Client: The target is a CheW-like domain-containing protein from Geoalkalibacter.

Target sequence: MAEKSDPLQDIRAALAAVREDYWHSLEQRDAVDAEAMREVLVVRMNAEWFGLPGACVREVLRVPPLVRVPGAAAHIAGIISLRGEILTVTDPRATLGMAGVAGAAQGRLVVVGVNELCTALLVDEVRDLRAIAEACVELPSESEGTARPFVLGRVPQEEGLVTLLNVDWILSGARA

Starting minibinder: SEEVAREVQQFYDEGARAIRRLKRAQGENPDERMLRRLRLLLKKLVIAKQAGAPPEELARIAQEFEDYLDASKAKVRAAQ

Predicted starting complex, target first:
């Protein structure tokens, strides 16, 4: 038996239309929110929390035995071989002017890259990758921005205040 | 373990294919916000595995991906 109108199908069509209107309204809000969102990998160094731009993060590794480089700059903790390629290991504490102890037992390497520049950042803990609203980011004061160009801003999170890092700046400095 | 790493990789590969199909189903003007969120959830899963997250956390992220994927598919079908 063929019917032109099925009451159950009519109800589904009406509900779909209502869902579509609601969904379209959510898309308008999501579009605005998405334009103002950034992806951040939250990591810890010492007692402080930092955010790395998610787009720069390539992978996370357990800390292997590092090959030390005699005479290397303070920010170079060593080198590793990753899939046949030599990769520097950067201790962000030295680059950021932080005091602290590298080599925490639960530490991780975060491989970051911008264009052709790449390093493995030695951090004490990796928390997670999350989306953060740009509107929640507090920009540094003009004086802090000048004195600490590696700080993009700060954002309150459940861990406390998370400092967003300029990985491009860090990578440029790591070459020196 | 290697078995968990293999399962995460398989989930990622299947998820990535599902995202590509969802993009193609939308034609010339795909919802890039929808696709970006799906891609973020897959990357979040891989990063969590690499960072040593426990299995219950990995399962939670995978479930979040599947839930959003299902909602996204329904939205695309309703727009067809």

Consultant: Every structure and binding outcome here comes from computation rather than measurement.

Client: What does Lys43Arg do in the binder's second helix?

Consultant: It is predicted to strengthen binding, and becomes the incumbent. Lysine already hydrogen-bonds to the backbone of target Gly54 and Val57 and rests against target Leu129. In a shifted pose, arginine keeps all this and adds a salt bridge to target Glu39. Its broad, charged tip can probably serve both the backbone and the acid at once.

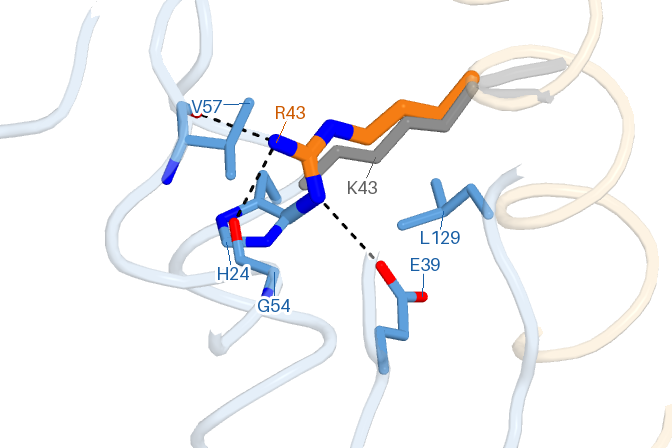
Lys43Arg near target Glu39, Gly54, Val57 and Leu129, with the old side chain gray, the new one orange and target residues blue. Dashes in these pictures mark polar contacts in a single prediction; the description keeps to bonds found in a majority of the models.

Client: With Arg43 in place, what about Tyr12Asn in the first helix?

Consultant: Predicted binding is about the same, so the incumbent stays. The pose moves, but neither side chain holds a steady contact with the target, suggesting that the aromatic ring contributes little.

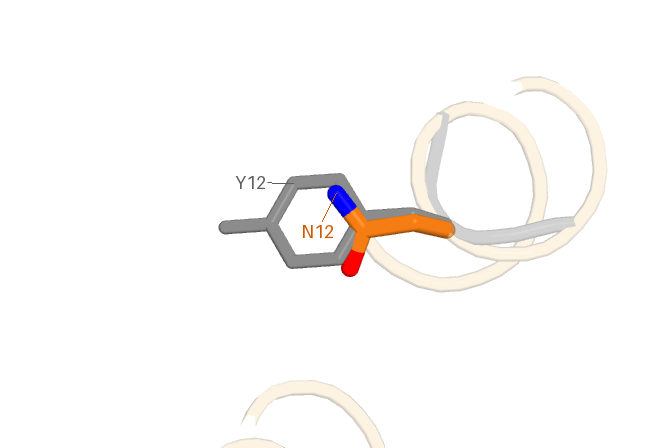
Tyr12Asn, with no target residue close enough to draw.

Client: And Arg43Thr?

Consultant: This mutant is predicted to bind far worse. No reliable pose emerges, so its contacts are unknown. Threonine is short and uncharged, and presumably cannot span the distance to target Glu39 and the backbone groups that arginine engages.

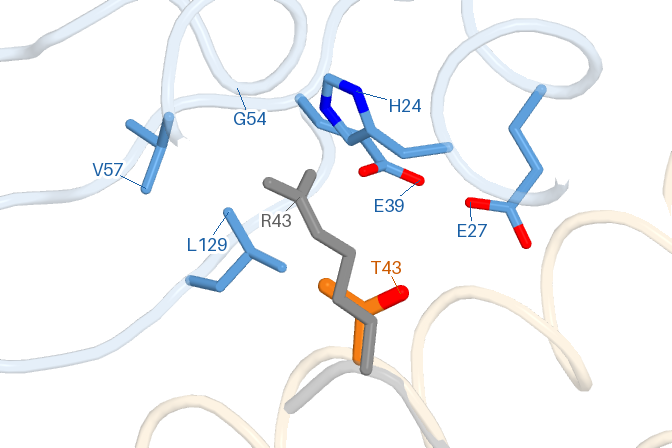
Arg43Thr laid onto the incumbent's pose, near target Glu39, Gly54, Val57 and Leu129.

Client: How does Leu40Ile fare, a turn earlier on that helix?

Consultant: It underperforms badly in silico. The incumbent's leucine lies against target Glu39, Leu129 and Ala131, all strand residues. The binder shifts, and isoleucine retains only Glu39. The two side chains are equal in size, but isoleucine branches nearer the backbone, so shape seems to matter as well as hydrophobicity.

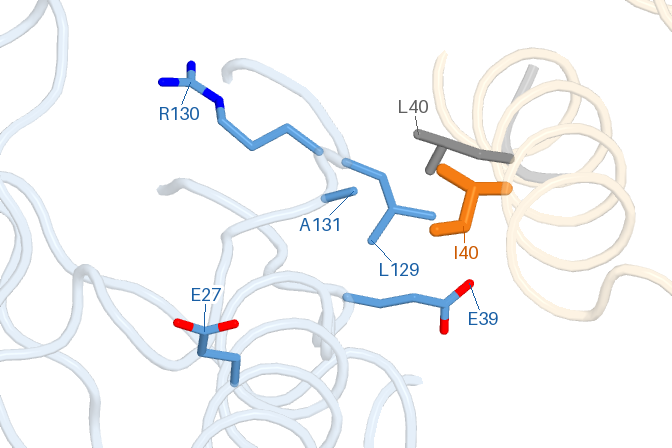
Leu40Ile beside target Glu39, Leu129, Arg130 and Ala131.

Client: What about Arg36His with Arg39Lys, both in the second helix?

Consultant: The pair is predicted to weaken binding. Binder Arg36 only grazes target Glu35, and His36 has no steady partner; neither does binder position 39, before or after. The pose changes and binder Ile47 gains contact with target Leu129. These contacts do not explain the decline, and this mutant cannot separate the two replacements.

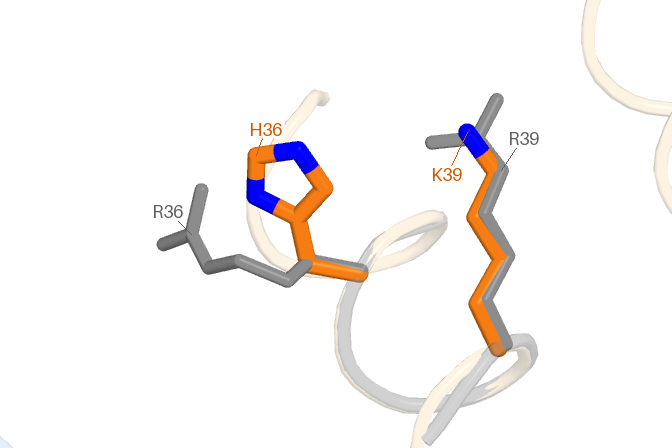
Arg36His and Arg39Lys, with no target residue within drawing range.

Client: What happens with Tyr12Glu?

Consultant: It performs much like the incumbent in silico. Glutamate, like tyrosine, finds no lasting partner on the target, which may be why a negative charge is tolerated here.

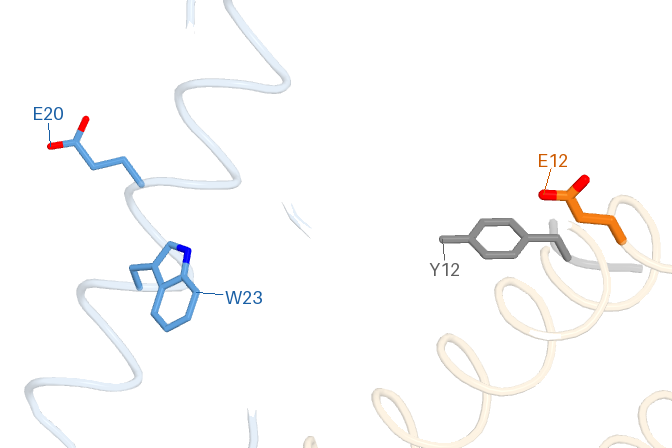
Tyr12Glu with target Glu20 and Trp23.

Client: And Asp13Glu, next door?

Consultant: Predicted binding is essentially unchanged, although the pose shifts. The replacement lengthens the side chain while preserving its charge, and neither acid engages the target consistently.

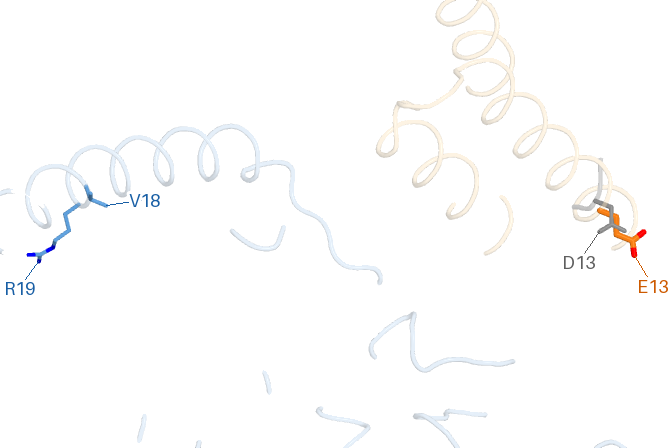
Asp13Glu with target Val18 and Arg19.

Client: What does Arg43Leu give?

Consultant: A mutant predicted to bind much worse, with no dependable pose. Leucine could in principle pack against target Leu129, but its side chain can form neither arginine's salt bridge nor its hydrogen bonds. Hydrophobic contact alone appears insufficient here.

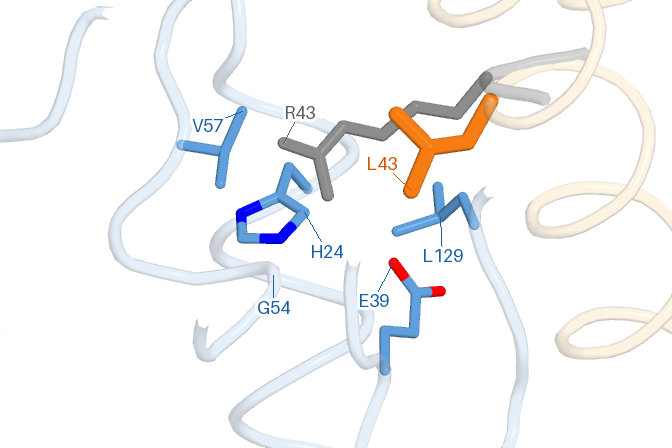
Arg43Leu placed on the incumbent's pose, among target Glu39, Gly54, Val57 and Leu129.

Client: How about Arg20Tyr, in the first helix, together with Arg43Ser?

Consultant: They underperform by a wide margin in silico, and the binder cannot be placed with confidence. Binder Arg20 has no steady target contact to lose, whereas serine lacks the reach and charge of Arg43. The other results at position 43 make serine the likelier cause, though Arg20Tyr may contribute.

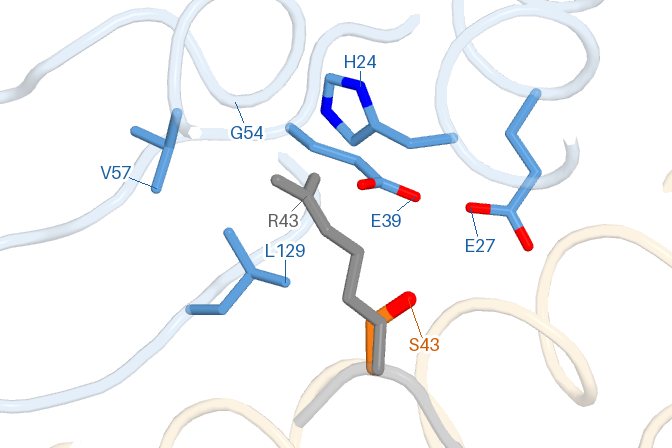
Arg43Ser overlaid on the incumbent's pose, near target Glu39, Gly54, Val57 and Leu129.

Client: What does Arg36His do alone?

Consultant: It is predicted to bind worse, so the earlier decline need not involve Arg39Lys. In place of arginine's faint contact with target Glu35, histidine now packs against target Glu39 and hydrogen-bonds to it, in an altered pose. A new hydrogen bond is therefore no guarantee of improvement. Losing positive charge near acidic residues might matter, but the contacts leave the cause open.

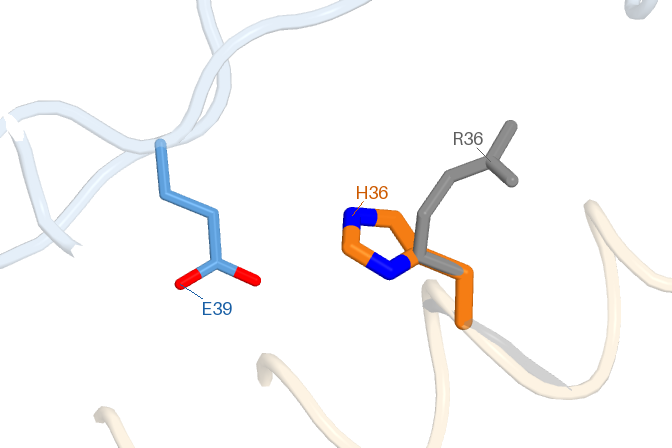
Arg36His beside target Glu39.

Client: And Ile19Val, in the first helix?

Consultant: The prediction is about level with the incumbent. Neither residue touches the target steadily, so removing one carbon seems to cost the interface nothing.

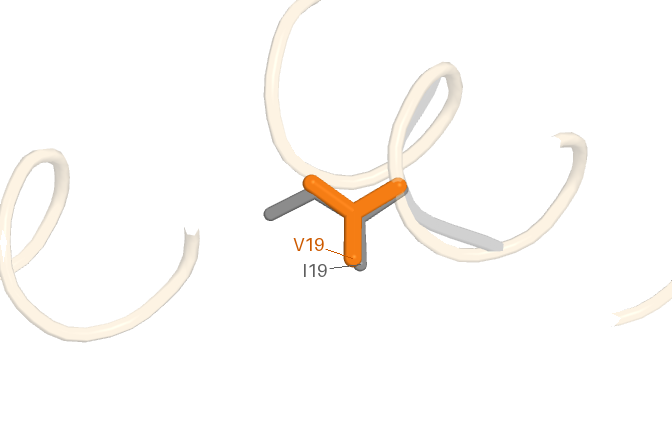
Ile19Val, with no target residue near enough to show.

Client: What comes of Arg39Leu with Leu40Lys?

Consultant: Together they are predicted to weaken binding greatly. The binder moves, and its position 39, previously unengaged, puts leucine against target Val18 and Trp23. Lys40 still touches target Glu39 and forms a salt bridge with target Asp30, but leucine's contacts with target Leu129 and Ala131 are gone. Binder Tyr12, Lys23 and Arg36 pick up target Leu15, Tyr22 and the Leu26 backbone, respectively.

Meanwhile, binder Lys44 loses its salt bridge to target Asp128 and its hydrogen bond to the Leu129 backbone. The new contacts apparently cannot make up for loosening the hold on that strand, though neither replacement can be blamed alone.

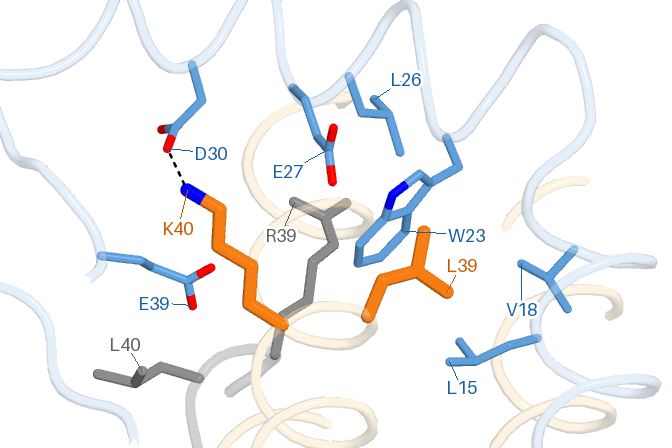
Arg39Leu and Leu40Lys with target Val18, Trp23, Asp30 and Glu39.

Client: What about Arg33His and Arg43Gln, both in the second helix?

Consultant: This mutant is predicted to bind far worse and yields no trustworthy pose. Binder Arg33 only brushes target Glu35, so Arg43 looks the greater loss. Glutamine can donate hydrogen bonds, but it is shorter and cannot form a salt bridge with target Glu39. That fits the pattern at position 43, although the two effects are not separated.

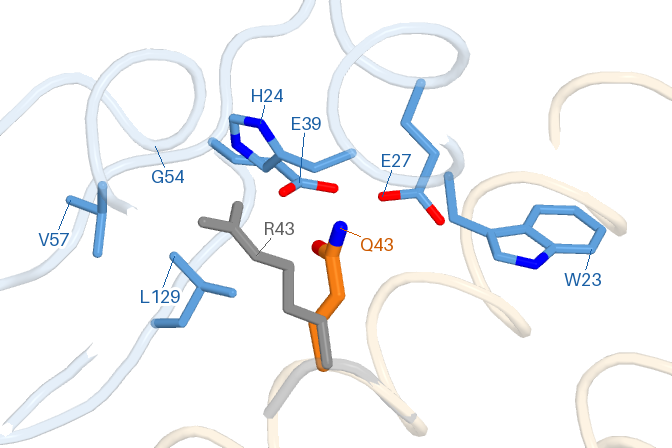
Arg43Gln set on the incumbent's pose, near target Glu39, Gly54, Val57 and Leu129.

Client: And Arg20Tyr with Gln50Lys?

Consultant: The combination underperforms severely in silico, leaving the pose uncertain. Binder Gln50, further along the second helix, lies against target Glu59 and Val60 and hydrogen-bonds to the Val60 backbone. Lysine might seem suited to Glu59, but it may not reproduce the amide's fit against the strand. That is tentative, since Arg20Tyr, though at a site without steady contact, is never tested alone.

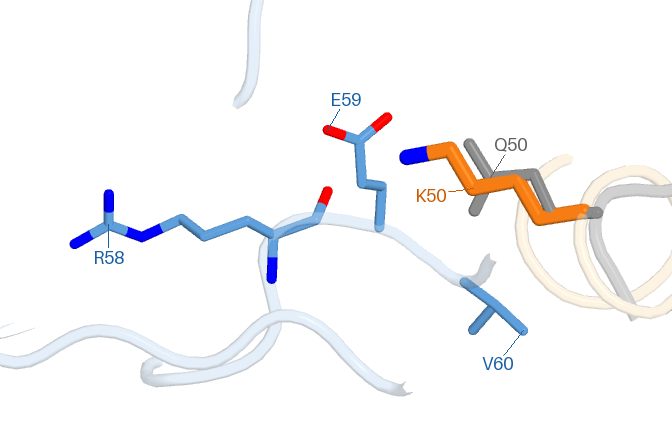
Gln50Lys laid onto the incumbent's pose, beside target Arg58, Glu59 and Val60.

Client: How do Ile47Trp and Gln50Met fare together?

Consultant: They are predicted to weaken binding sharply, and no convincing pose is found. The incumbent's Ile47 sits against target Val60, where tryptophan may be too bulky. Methionine resembles glutamine in length but lacks the amide for bonding to that valine's backbone. Either change, or both, could be responsible.

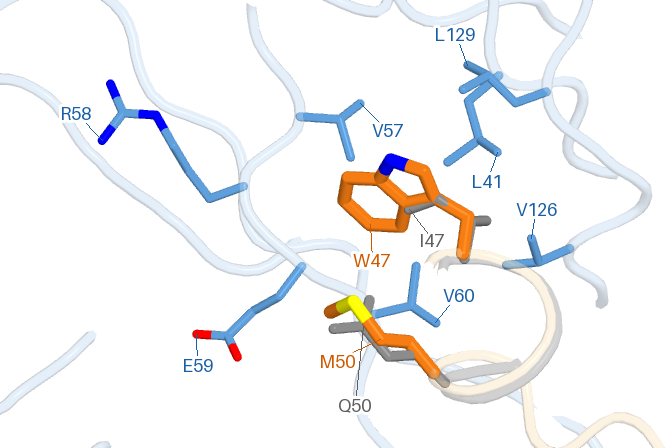
Ile47Trp and Gln50Met placed on the incumbent's pose, near target Glu59, Val60, Val126 and Leu129.

Client: What does Lys44Trp do?

Consultant: The mutant is predicted to bind much worse, again without a reliable pose. From the second helix, lysine pairs with target Asp128 and hydrogen-bonds to the backbone of target Leu129. A rigid, neutral ring cannot supply that salt bridge and may also crowd the strand.

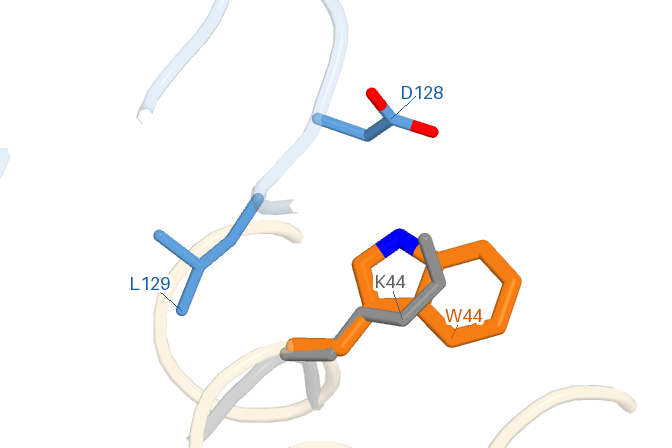
Lys44Trp overlaid on the incumbent's pose, beside target Asp128 and Leu129.

Client: And Tyr12Lys with Leu40Phe?

Consultant: This pair outperforms the incumbent in silico and takes its place. Phenylalanine keeps leucine's contacts with target Glu39, Leu129 and Ala131 and adds target Arg130. As the pose adjusts, binder Ile47 trades target Val60 for Leu129. Lys12 has no steady contact, and other replacements there make little difference. The broad ring covering more of the strand is thus the likelier source of the gain, though Leu40Phe is not tested separately.

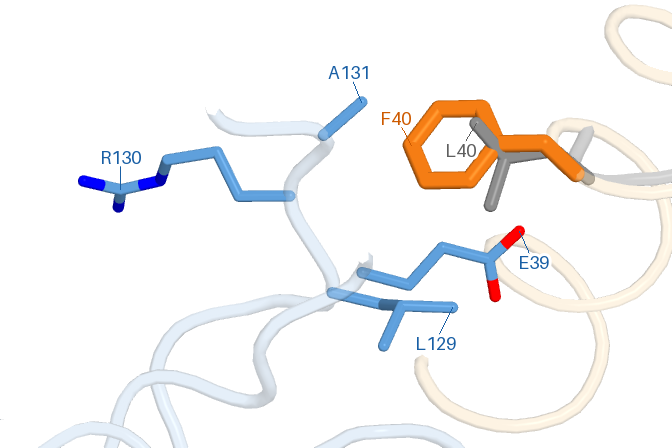
Leu40Phe against target Glu39, Leu129, Arg130 and Ala131.

Client: Which design is best overall?

Consultant: That one, carrying Tyr12Lys, Leu40Phe and Lys43Arg. It is predicted to bind far better than the starting design, with a confidently modelled interface.

Final sequence: SEEVAREVQQFKDEGARAIRRLKRAQGENPDERMLRRLRFLLRKLVIAKQAGAPPEELARIAQEFEDYLDASKAKVRAAQ

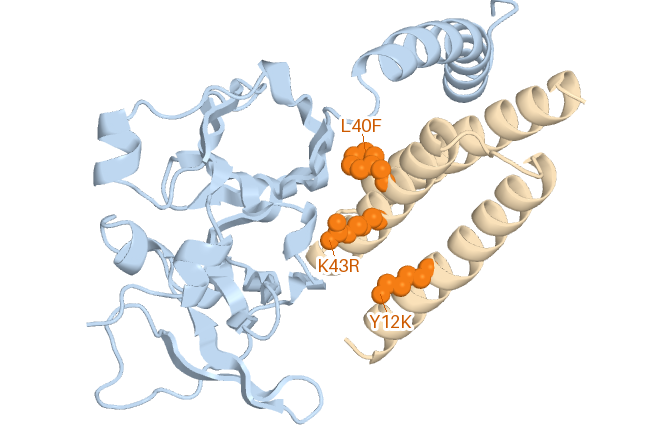
The whole final complex, with the target pale blue, the binder pale orange and side chains that differ from the start as orange spheres.

Client: So what does this target want from a binder?

Consultant: The predictions favor one face of the binder's second helix laid against the target's strands, with target Leu129 contacted by binder positions 40, 43, 44 and 47.

Position 40 suits a hydrophobic side chain that reaches Leu129 and Ala131, with phenylalanine in the best design. Position 43 favors a long, positive one, especially arginine, which joins target Glu39 to the backbone contacts at Gly54 and Val57. Lysine at 44 serves target Asp128 and the Leu129 backbone. The best design also keeps Ile47 for packing, Gln50 for hydrogen bonding to target Val60, and Ala51, which touches target Val126 and bonds through its backbone to target Arg108, though Ala51 is never varied.

The predictions disfavor shorter, uncharged residues at 43, isoleucine at 40, tryptophan at 44 and histidine at 36. Paired replacements also caution against lysine at 40, tryptophan at 47 and lysine or methionine at 50. Binder positions 12, 13 and 19 tolerate the changes tried, but show little sign of improving predicted binding.